# Fitting a minibinder to a CHAD domain

A single tryptophan stands out among the arginines and histidines of a largely helical site on our target, a CHAD domain-containing protein from Streptomycetaceae. Every structure and binding outcome here comes from computation rather than measurement.

Target sequence: MPSALQYATEAVDFHRALTVPRGPAAAGRTELDALHAHLLALYHLLDAHTDRTARLAPAEADRLRACRIRLWQAAEHLHAAYHRAPHPMTGRPPTREACRARLPEGAPEHTVCGRHLSTALTVRRDHTPTDLHDPLTDRIRH

Starting binder: GEEEKEKLKKEYIKIMRKIAKKVKKSKDPKEKLRLKYLLYETLTEYEKVLDELSEEMYSIFRNV

A model of the two together, with the target as the first chain:
């Protein structure tokens, strides 16, 4: 019956069917929030694939782990893009302090900052700086 | 230069240690979360400004 591969294939079909607005407007904060949530959902999916693969196919799992780390780093850039998106009323990006002030006041799933911090804590707890810089270098040197 | 980088790195470590101490002493979950985010922002700012990672700062962050 359905496999994890079938799930990924259906997600690809969904993404291909999406229509991105073609107008002159820049991506807004709501769109960036949704994209960040999407990337972190993929991050957790890759985490699960890495875990189930590690014992049976270590070399494959190494590549999946590296993929997951790079996906997290892409999410870091989306989080940064969210903060650089201009405020509709002022035309200026908010300060990092303003983003921080929203914590802990929203449910984490309702703010990009809460979602990002939750995953960032897990990533930084689970990985060394070397892992984040070069996910494959640590294996070669040890 | 490298002297300026090393001085700046020491400043970031000092700031991170101060924040981490506040995290560990706080009994308010909302305050702890805000302080952990401040700690994360300080760490990532260092990484961006100096274009490098620090094992000492990772250890500070990891242990809160």
């Amino acid at each position: 019956m359905p496999s994890a591969l079938q799930y990924a294939t259906e997600a690809v079909d969904f993404h291909r069917a999406l229509t991105v607005p073609r107008g002159p407007a820049a991506a807004g904060r709501t769109e960036l929030d949704a994209l960040h949530a999407h990337l972190l959902a993929l991050y957790h999916l890759l985490d699960a694939h890495t875990d189930r693969t590690a014992r049976l196919a270590p070399a494959e799992a190494d590549r999946l782990r590296a993929c997951r780390i790079r996906l997290w780093q892409a999410a870091e850039h989306l989080h940064a893009a969210y903060h650089r998106a201009p405020h509709p009323m002022t035309g200026r990006p908010p300060t990092r302090e303003a983003c921080r002030a929203r914590l802990p006041e929203g449910a984490p799933e309702h703010t990009v900052c809460g979602r990002h911090l939750s995953t960032a804590l897990t990533v930084r707890r689970d990985h060394t700086p070397t892992d984040l810089h070069d996910p494959l270098t640590d294996r070669i040197r040890h | 230069g490298e002297e300026e980088k090393e001085k700046l790195k020491k400043e970031y470590i000092k700031i991170m240690r101060k924040i981490a101490k506040k995290v560990k002493k706080s009994k308010d979950p909302k305050e702890k979360l805000r302080l952990k985010y401040l700690l994360y922002e300080t760490l990532t700012e260092y990484e961006k400004v100096l274009d490098e990672l620090s094992e000492e700062m990772y250890s500070i962050f990891r242990n809160v």

The 64-residue minibinder begins without a reliable pose on the target. Each step makes substitutions in the best design so far, called the reference, and compares the result with it. Substituted residues always belong to the binder, and the partners they touch to the target.

## 1. Leu43Arg/Ser54Asn/Tyr58Leu

Leu43 sits in the binder's second helix, Ser54 in a loop and Tyr58 in the third helix, none with known partners. Do these substitutions help or hurt predicted binding?

They hurt. The variant also lacks a dependable pose, so there are no contacts to explain the decline.

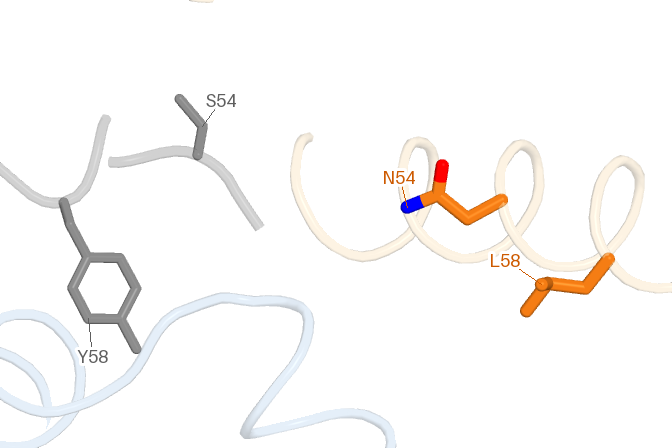
Tyr58Leu and Ser54Asn, with the old binder laid onto the new pose; close-ups show old side chains gray, new ones orange and target residues blue, though none is near enough here. Dashes in these pictures mark polar contacts in a single prediction; the text follows the consensus of the predictions, so the two can differ.

## 2. Tyr58Phe

Binder Tyr58, still without an established partner, loses its hydroxyl. Is that deleterious to predicted binding?

No, it is advantageous, and the variant becomes the reference. A well-defined pose appears, with Phe58 against the target's Arg124, Thr128, Pro129 and Leu132. This patch probably suits a plain aromatic ring, which can be buried without giving up a hydroxyl's hydrogen bonds to water.

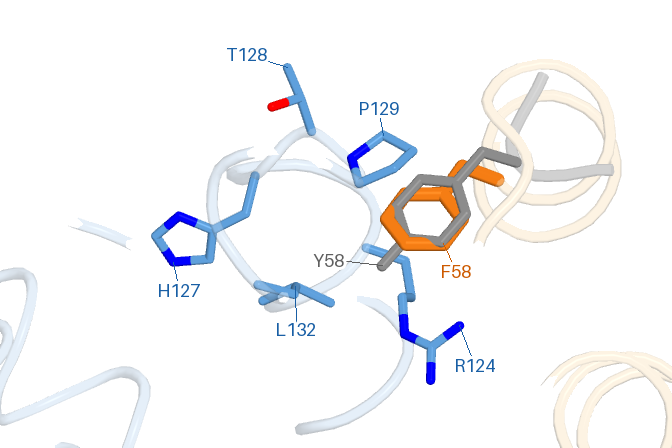
Tyr58Phe beside target Arg124, His127, Thr128, Pro129 and Leu132.

## 3. Arg34Pro/Phe58Tyr/Phe61Leu

In the second helix, Arg34 rests on target Arg100 and hydrogen-bonds to the backbone of Ala101 and Leu103. In the third, Phe58 fills its patch and Phe61 contacts Leu117, Ala120, Leu121 and Arg124. True or false: this trio weakens predicted binding?

True, and by a lot. The pose becomes uncertain. Proline can disrupt a helix, the hydroxyl returns at 58, and leucine covers less surface than phenylalanine; any of these could contribute.

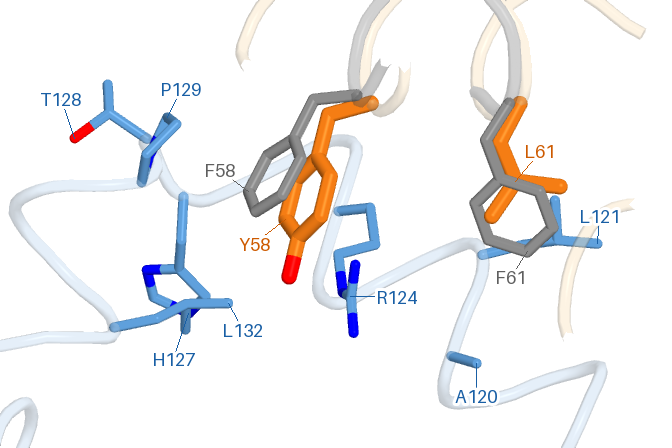
Phe58Tyr and Phe61Leu laid onto the earlier pose, near target Ala120, Leu121, Arg124, Pro129 and Leu132.

## 4. Lys36Ile/Tyr37Thr

Lys36 only grazes target Leu117. Its second-helix neighbor Tyr37 hydrogen-bonds to His79 and His83 and nestles against Arg100, Leu103, Cys113 and Leu117. Should we expect this pair to leave binding intact, or change it?

Expect a change for the worse, with no trustworthy pose. Threonine is too short to replace tyrosine's ring and distant hydroxyl, making it the likelier cause, though it is not tested alone.

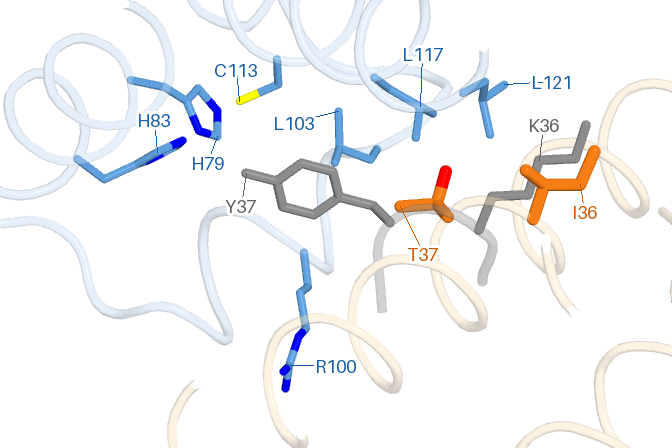
Tyr37Thr and Lys36Ile near target His79, His83, Arg100, Leu103, Cys113 and Leu117.

## 5. Leu33Ile/Glu41Phe/Lys48Arg

Along the second helix, Leu33 touches target Leu103 and Pro104, Glu41 lies against Arg96 and forms a salt bridge with Arg100, and Lys48 sits near the like-charged Arg84. Is this variant predicted to bind more strongly?

No, it appears to bind more weakly, and its placement is unclear. Phenylalanine swaps a complementary charge for bulk, isoleucine reshapes a hydrophobic contact, and arginine remains positive. Their effects cannot be separated.

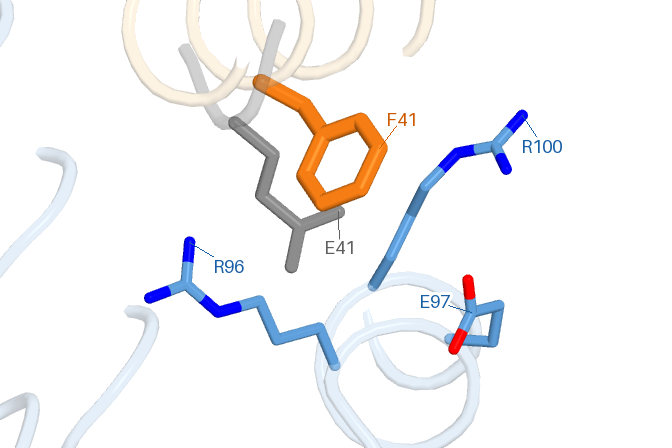
Glu41Phe beside target Arg96, Glu97 and Arg100.

## 6. Arg34Trp/Glu41Ala/Phe61Glu

Binder Arg34 and Glu41 both engage target Arg100, while Phe61 lies on the patch around Leu117 and Leu121. Do these replacements help or hurt modelled binding?

They hurt badly, and no firm pose survives. Putting a carboxylate against leucines is plausibly costly, and neither tryptophan nor alanine can reproduce the polar interactions of the residue it replaces.

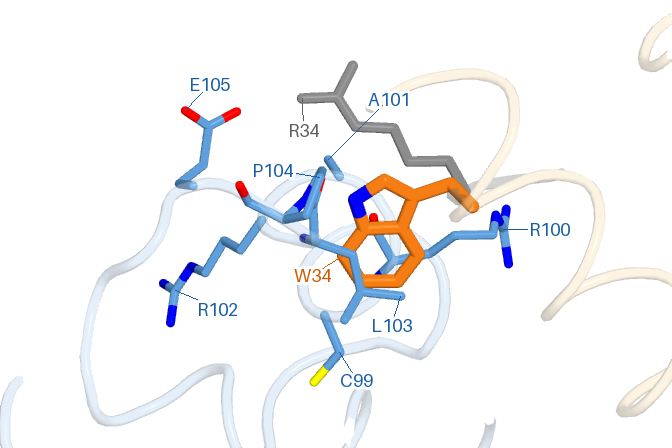
Arg34Trp laid onto the earlier pose, beside the target stretch from Cys99 to Glu105.

## 7. Glu55Asp/Phe58Val

In the third helix, Glu55 leans on target Pro129, which Phe58 also covers. Is shortening both deleterious to predicted binding?

Yes. The binder no longer settles convincingly on the target. Valine probably leaves much of the ring's space empty, and both new residues are poorer helix formers.

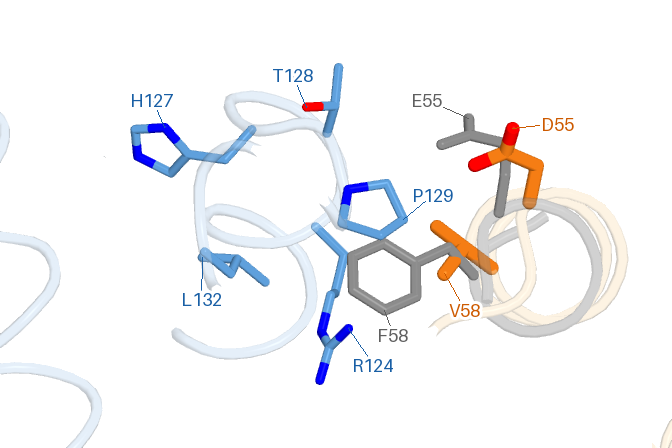
Phe58Val and Glu55Asp near target Arg124, His127, Thr128, Pro129 and Leu132.

## 8. Glu41Ile

Binder Glu41, which contacts target Arg96 and pairs with Arg100, now changes alone. True or false: isoleucine here makes a weaker predicted binder?

False; modelled binding barely shifts, and the reference stays. Ile41 finds Leu103, while binder Arg34 and Leu38 stop packing against Arg100 and Lys48 moves away from Arg84. New hydrophobic contact and less repulsion may offset the missing salt bridge.

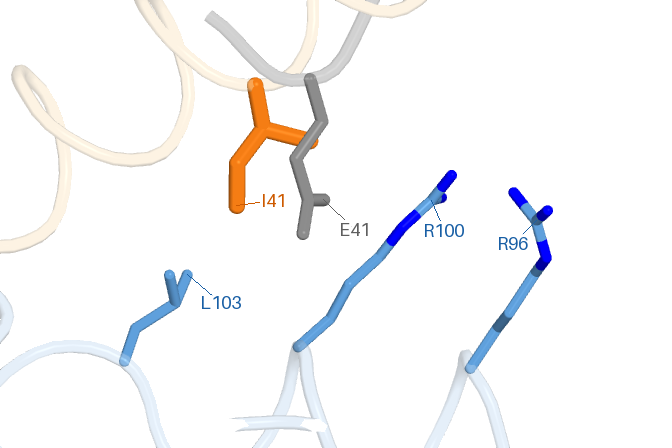
Glu41Ile among target Arg96, Arg100 and Leu103.

## 9. Arg34Lys/Glu55Ala/Phe58Leu

Arg34 holds the target backbone at Ala101 and Leu103, while Glu55 and Phe58 meet Pro129. Should we expect these substitutions to leave binding intact, or change it?

The prediction changes for the worse, and the pose is again unresolved. Lysine keeps the charge and leucine the hydrophobicity, but both lose a flat group that may matter for fit. Alanine also offers Pro129 less surface.

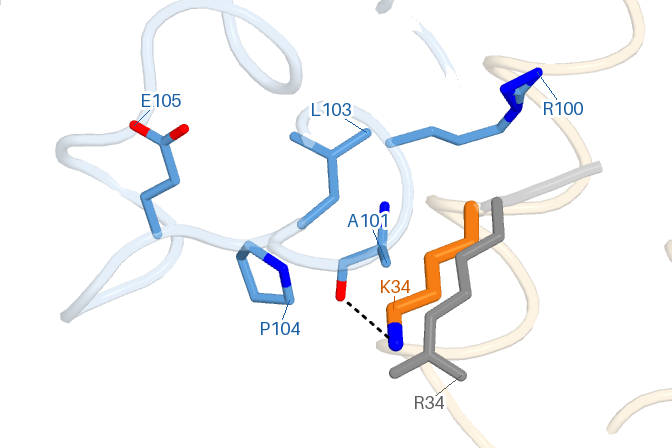
Arg34Lys near target Arg100, Ala101, Leu103, Pro104 and Glu105.

## 10. Tyr40Glu/Glu55Tyr

Tyr40, in the second helix, hydrogen-bonds to target His116 and also contacts Leu117 and Ala120. Glu55 touches just Pro129. Is the variant that exchanges them predicted to bind more strongly?

Yes, far more strongly, and it becomes the reference. Glu40 keeps the His116 bond and gains a salt bridge to Arg124, despite the nearby negative charge of target Glu76. Tyr55 lies across Thr128 and Pro129 and hydrogen-bonds to Thr130.

Elsewhere, binder Lys36 settles on Leu117, Arg62 bonds to the His127 backbone, and Phe61 leaves Leu117 and Ala120. Both new side chains seem well matched to their surroundings, so neither gets sole credit.

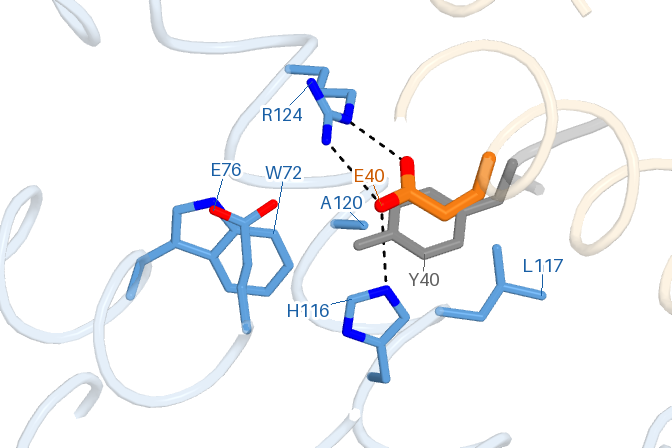
Tyr40Glu among target Trp72, Glu76, His116, Leu117, Ala120 and Arg124.

## 11. Glu41Gln

In this reference, binder Glu41 still forms its salt bridge with target Arg100. Does a neutral amide of similar size help or hurt predicted binding?

It hurts greatly. Gln41 merely brushes Cys99 and Arg100. Binder Tyr37 loses Arg100, Lys30 loses Pro104, and Glu40 loses its hydrogen bond to His116. The charge seems to steady this helix here. Isoleucine was tolerated earlier, but in a different background and with a compensating hydrophobic contact.

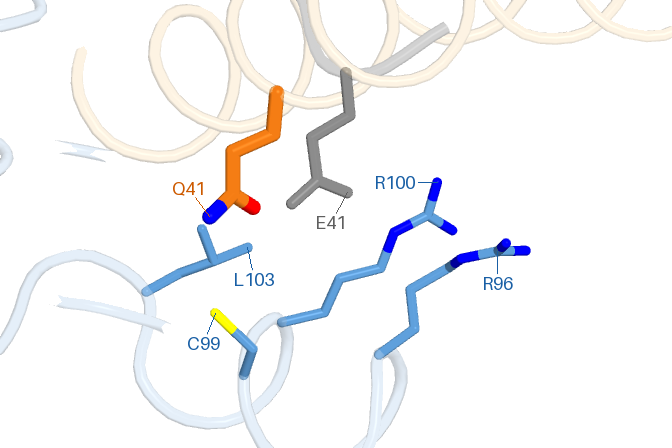
Glu41Gln near target Arg96, Cys99, Arg100 and Leu103.

## 12. Arg34Tyr/Leu38Tyr

Arg34 and Leu38, a helical turn apart, both press against target Arg100. Is making them tyrosines deleterious to predicted binding?

Yes, severely. Tyr34 keeps the contact, but Tyr38 hardly reaches Arg100. Binder Lys30 leaves Pro104, and the salt bridge from Glu40 to Arg124 breaks. The bulky rings may nudge the helix out of position.

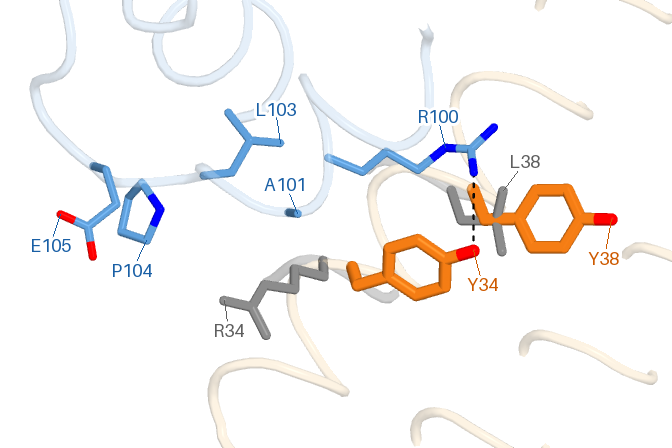
Arg34Tyr and Leu38Tyr near target Arg100, Ala101, Leu103, Pro104 and Glu105.

## 13. Arg34Lys

Binder Arg34, lying against target Arg100, is now the only residue changed. True or false: lysine weakens predicted binding?

True. Lys34 contacts Ala101 instead, while binder Glu41 picks up Arg96. Since the charge is unchanged, shape is the likely issue: arginine's flat guanidinium group may fit against another arginine better than lysine's tip does.

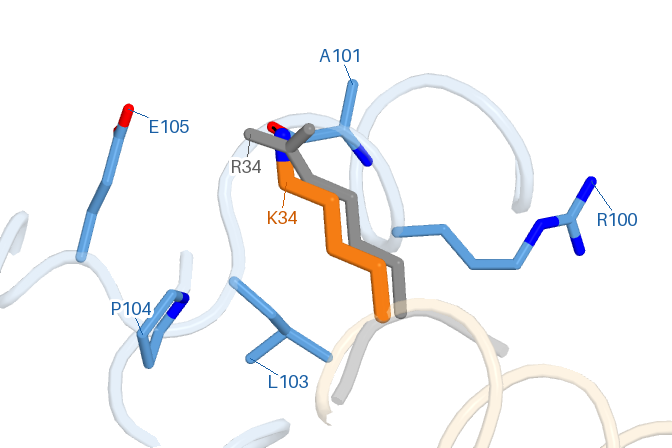
Arg34Lys beside target Arg100, Ala101, Leu103, Pro104 and Glu105.

## 14. Glu40Ile/Arg62Asp

Glu40 links target His116 and Arg124. Arg62, in the third helix, rests on Arg125 and hydrogen-bonds to the backbone of Arg124 and His127. Should we expect this pair to leave binding intact, or change it?

Expect a large change for the worse. Ile40 contacts Leu117, Ala120 and Leu121, but Asp62 has no lasting partner, and binder Leu33 loses Pro104. The added hydrophobic contact apparently cannot repay the polar links lost at both positions.

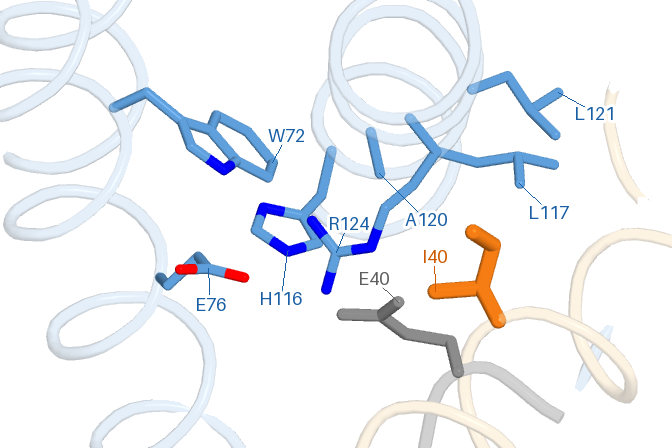
Glu40Ile among target Trp72, Glu76, His116, Leu117, Ala120, Leu121 and Arg124.

## 15. Leu38Asp/Glu41Gln/Leu53Pro

Leu38 touches target Arg100, Glu41 pairs with its charge, and Leu53, in the binder's loop, contacts Pro129 and Leu132. Is this variant predicted to bind more strongly?

Yes, and it becomes the reference. Asp38 takes over the Arg100 salt bridge, Gln41 hydrogen-bonds to Arg96, and Pro53 fits against Pro129, Thr130 and His133. Binder Thr44 gains a hydrogen bond to Arg124 and the Asp51 backbone one to His133, although Glu40 lets go of His116.

Glu41Gln was costly alone, so its companions evidently compensate. Aspartate probably supplies the missing charge, and proline may stiffen the loop.

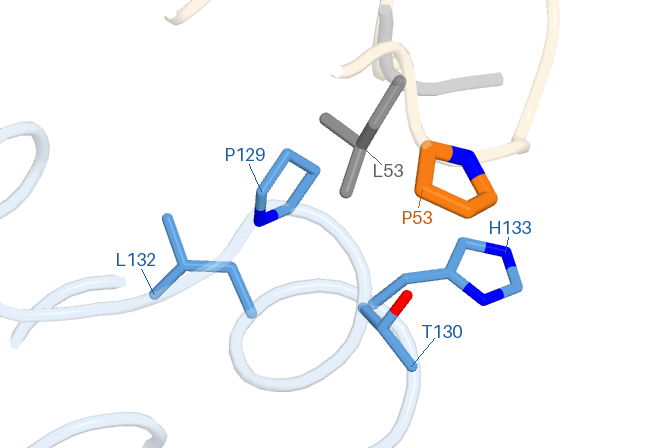
Leu53Pro beside target Pro129, Thr130, Leu132 and His133.

## 16. Glu52Lys/Tyr55Phe/Phe58Tyr

Loop residue Glu52 skims target His133, Tyr55 hydrogen-bonds to Thr130, and Phe58 sits between Arg124 and Leu132. Do these substitutions help or hurt predicted binding?

They hurt considerably. Lys52 remains peripheral, and Phe55 retains only Pro129. Tyr58 gains a hydrogen bond to Arg124 but loses Thr128. Together with step 2, this suggests a hydroxyl suits 55 better than 58, though the charge reversal at 52 may also contribute.

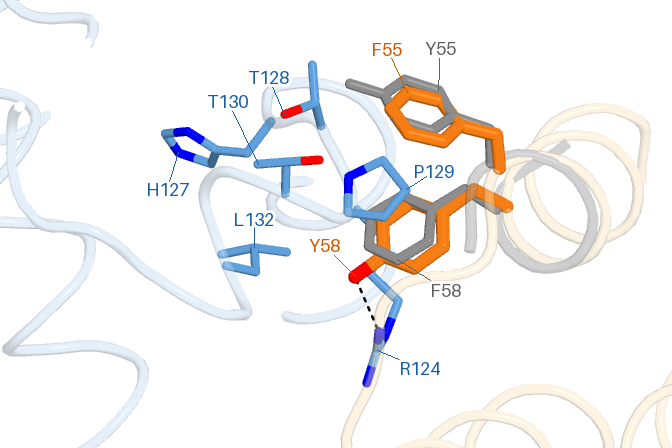
Phe58Tyr and Tyr55Phe near target Arg124, His127, Thr128, Pro129, Thr130 and Leu132.

## What this target wants

The best design comes from step 15. It carries Leu38Asp/Tyr40Glu/Glu41Gln/Leu53Pro/Glu55Tyr/Tyr58Phe, has a confidently modelled interface and is predicted to bind far better than the start.

Final binder: GEEEKEKLKKEYIKIMRKIAKKVKKSKDPKEKLRLKYDLEQTLTEYEKVLDEPSYEMFSIFRNV

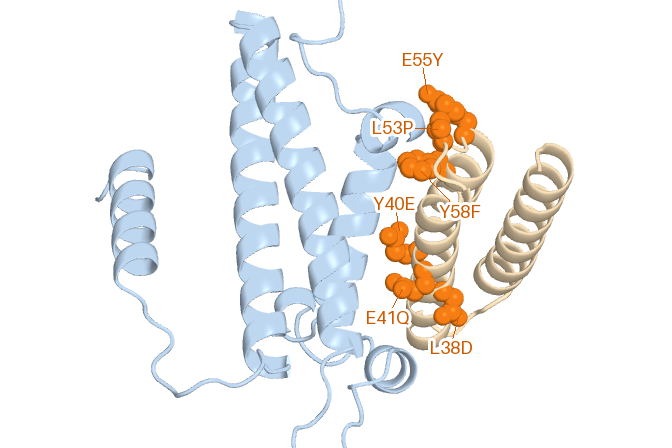
The final complex, with the target pale blue, the binder pale orange and side chains that differ from the start as orange spheres.

On the binder's second helix, the predictions favor acids facing the target's arginines: Asp38 for Arg100, and Glu40, alongside Glu47, for Arg124. Glutamine at 41 is favored only in the company of Asp38 and Pro53. Arginine beats lysine at 34, and Tyr37 appears to be an anchor, bonding to target His79 amid hydrophobic neighbors.

On the loop and third helix, they favor rings around target Pro129: Pro53, Tyr55 with its hydroxyl reaching Thr130, and Phe58 without one. Binder Phe61 covers target Leu121, and Arg62 grips the target backbone. Apart from Phe58, the evidence for these comes from contacts and combined substitutions.

The predictions discourage tyrosine at 58, smaller side chains at 37, 58 or 61, paired aromatics at 34 and 38, an acid at 61 or 62, and removing Arg100's acidic partner without a compensating contact.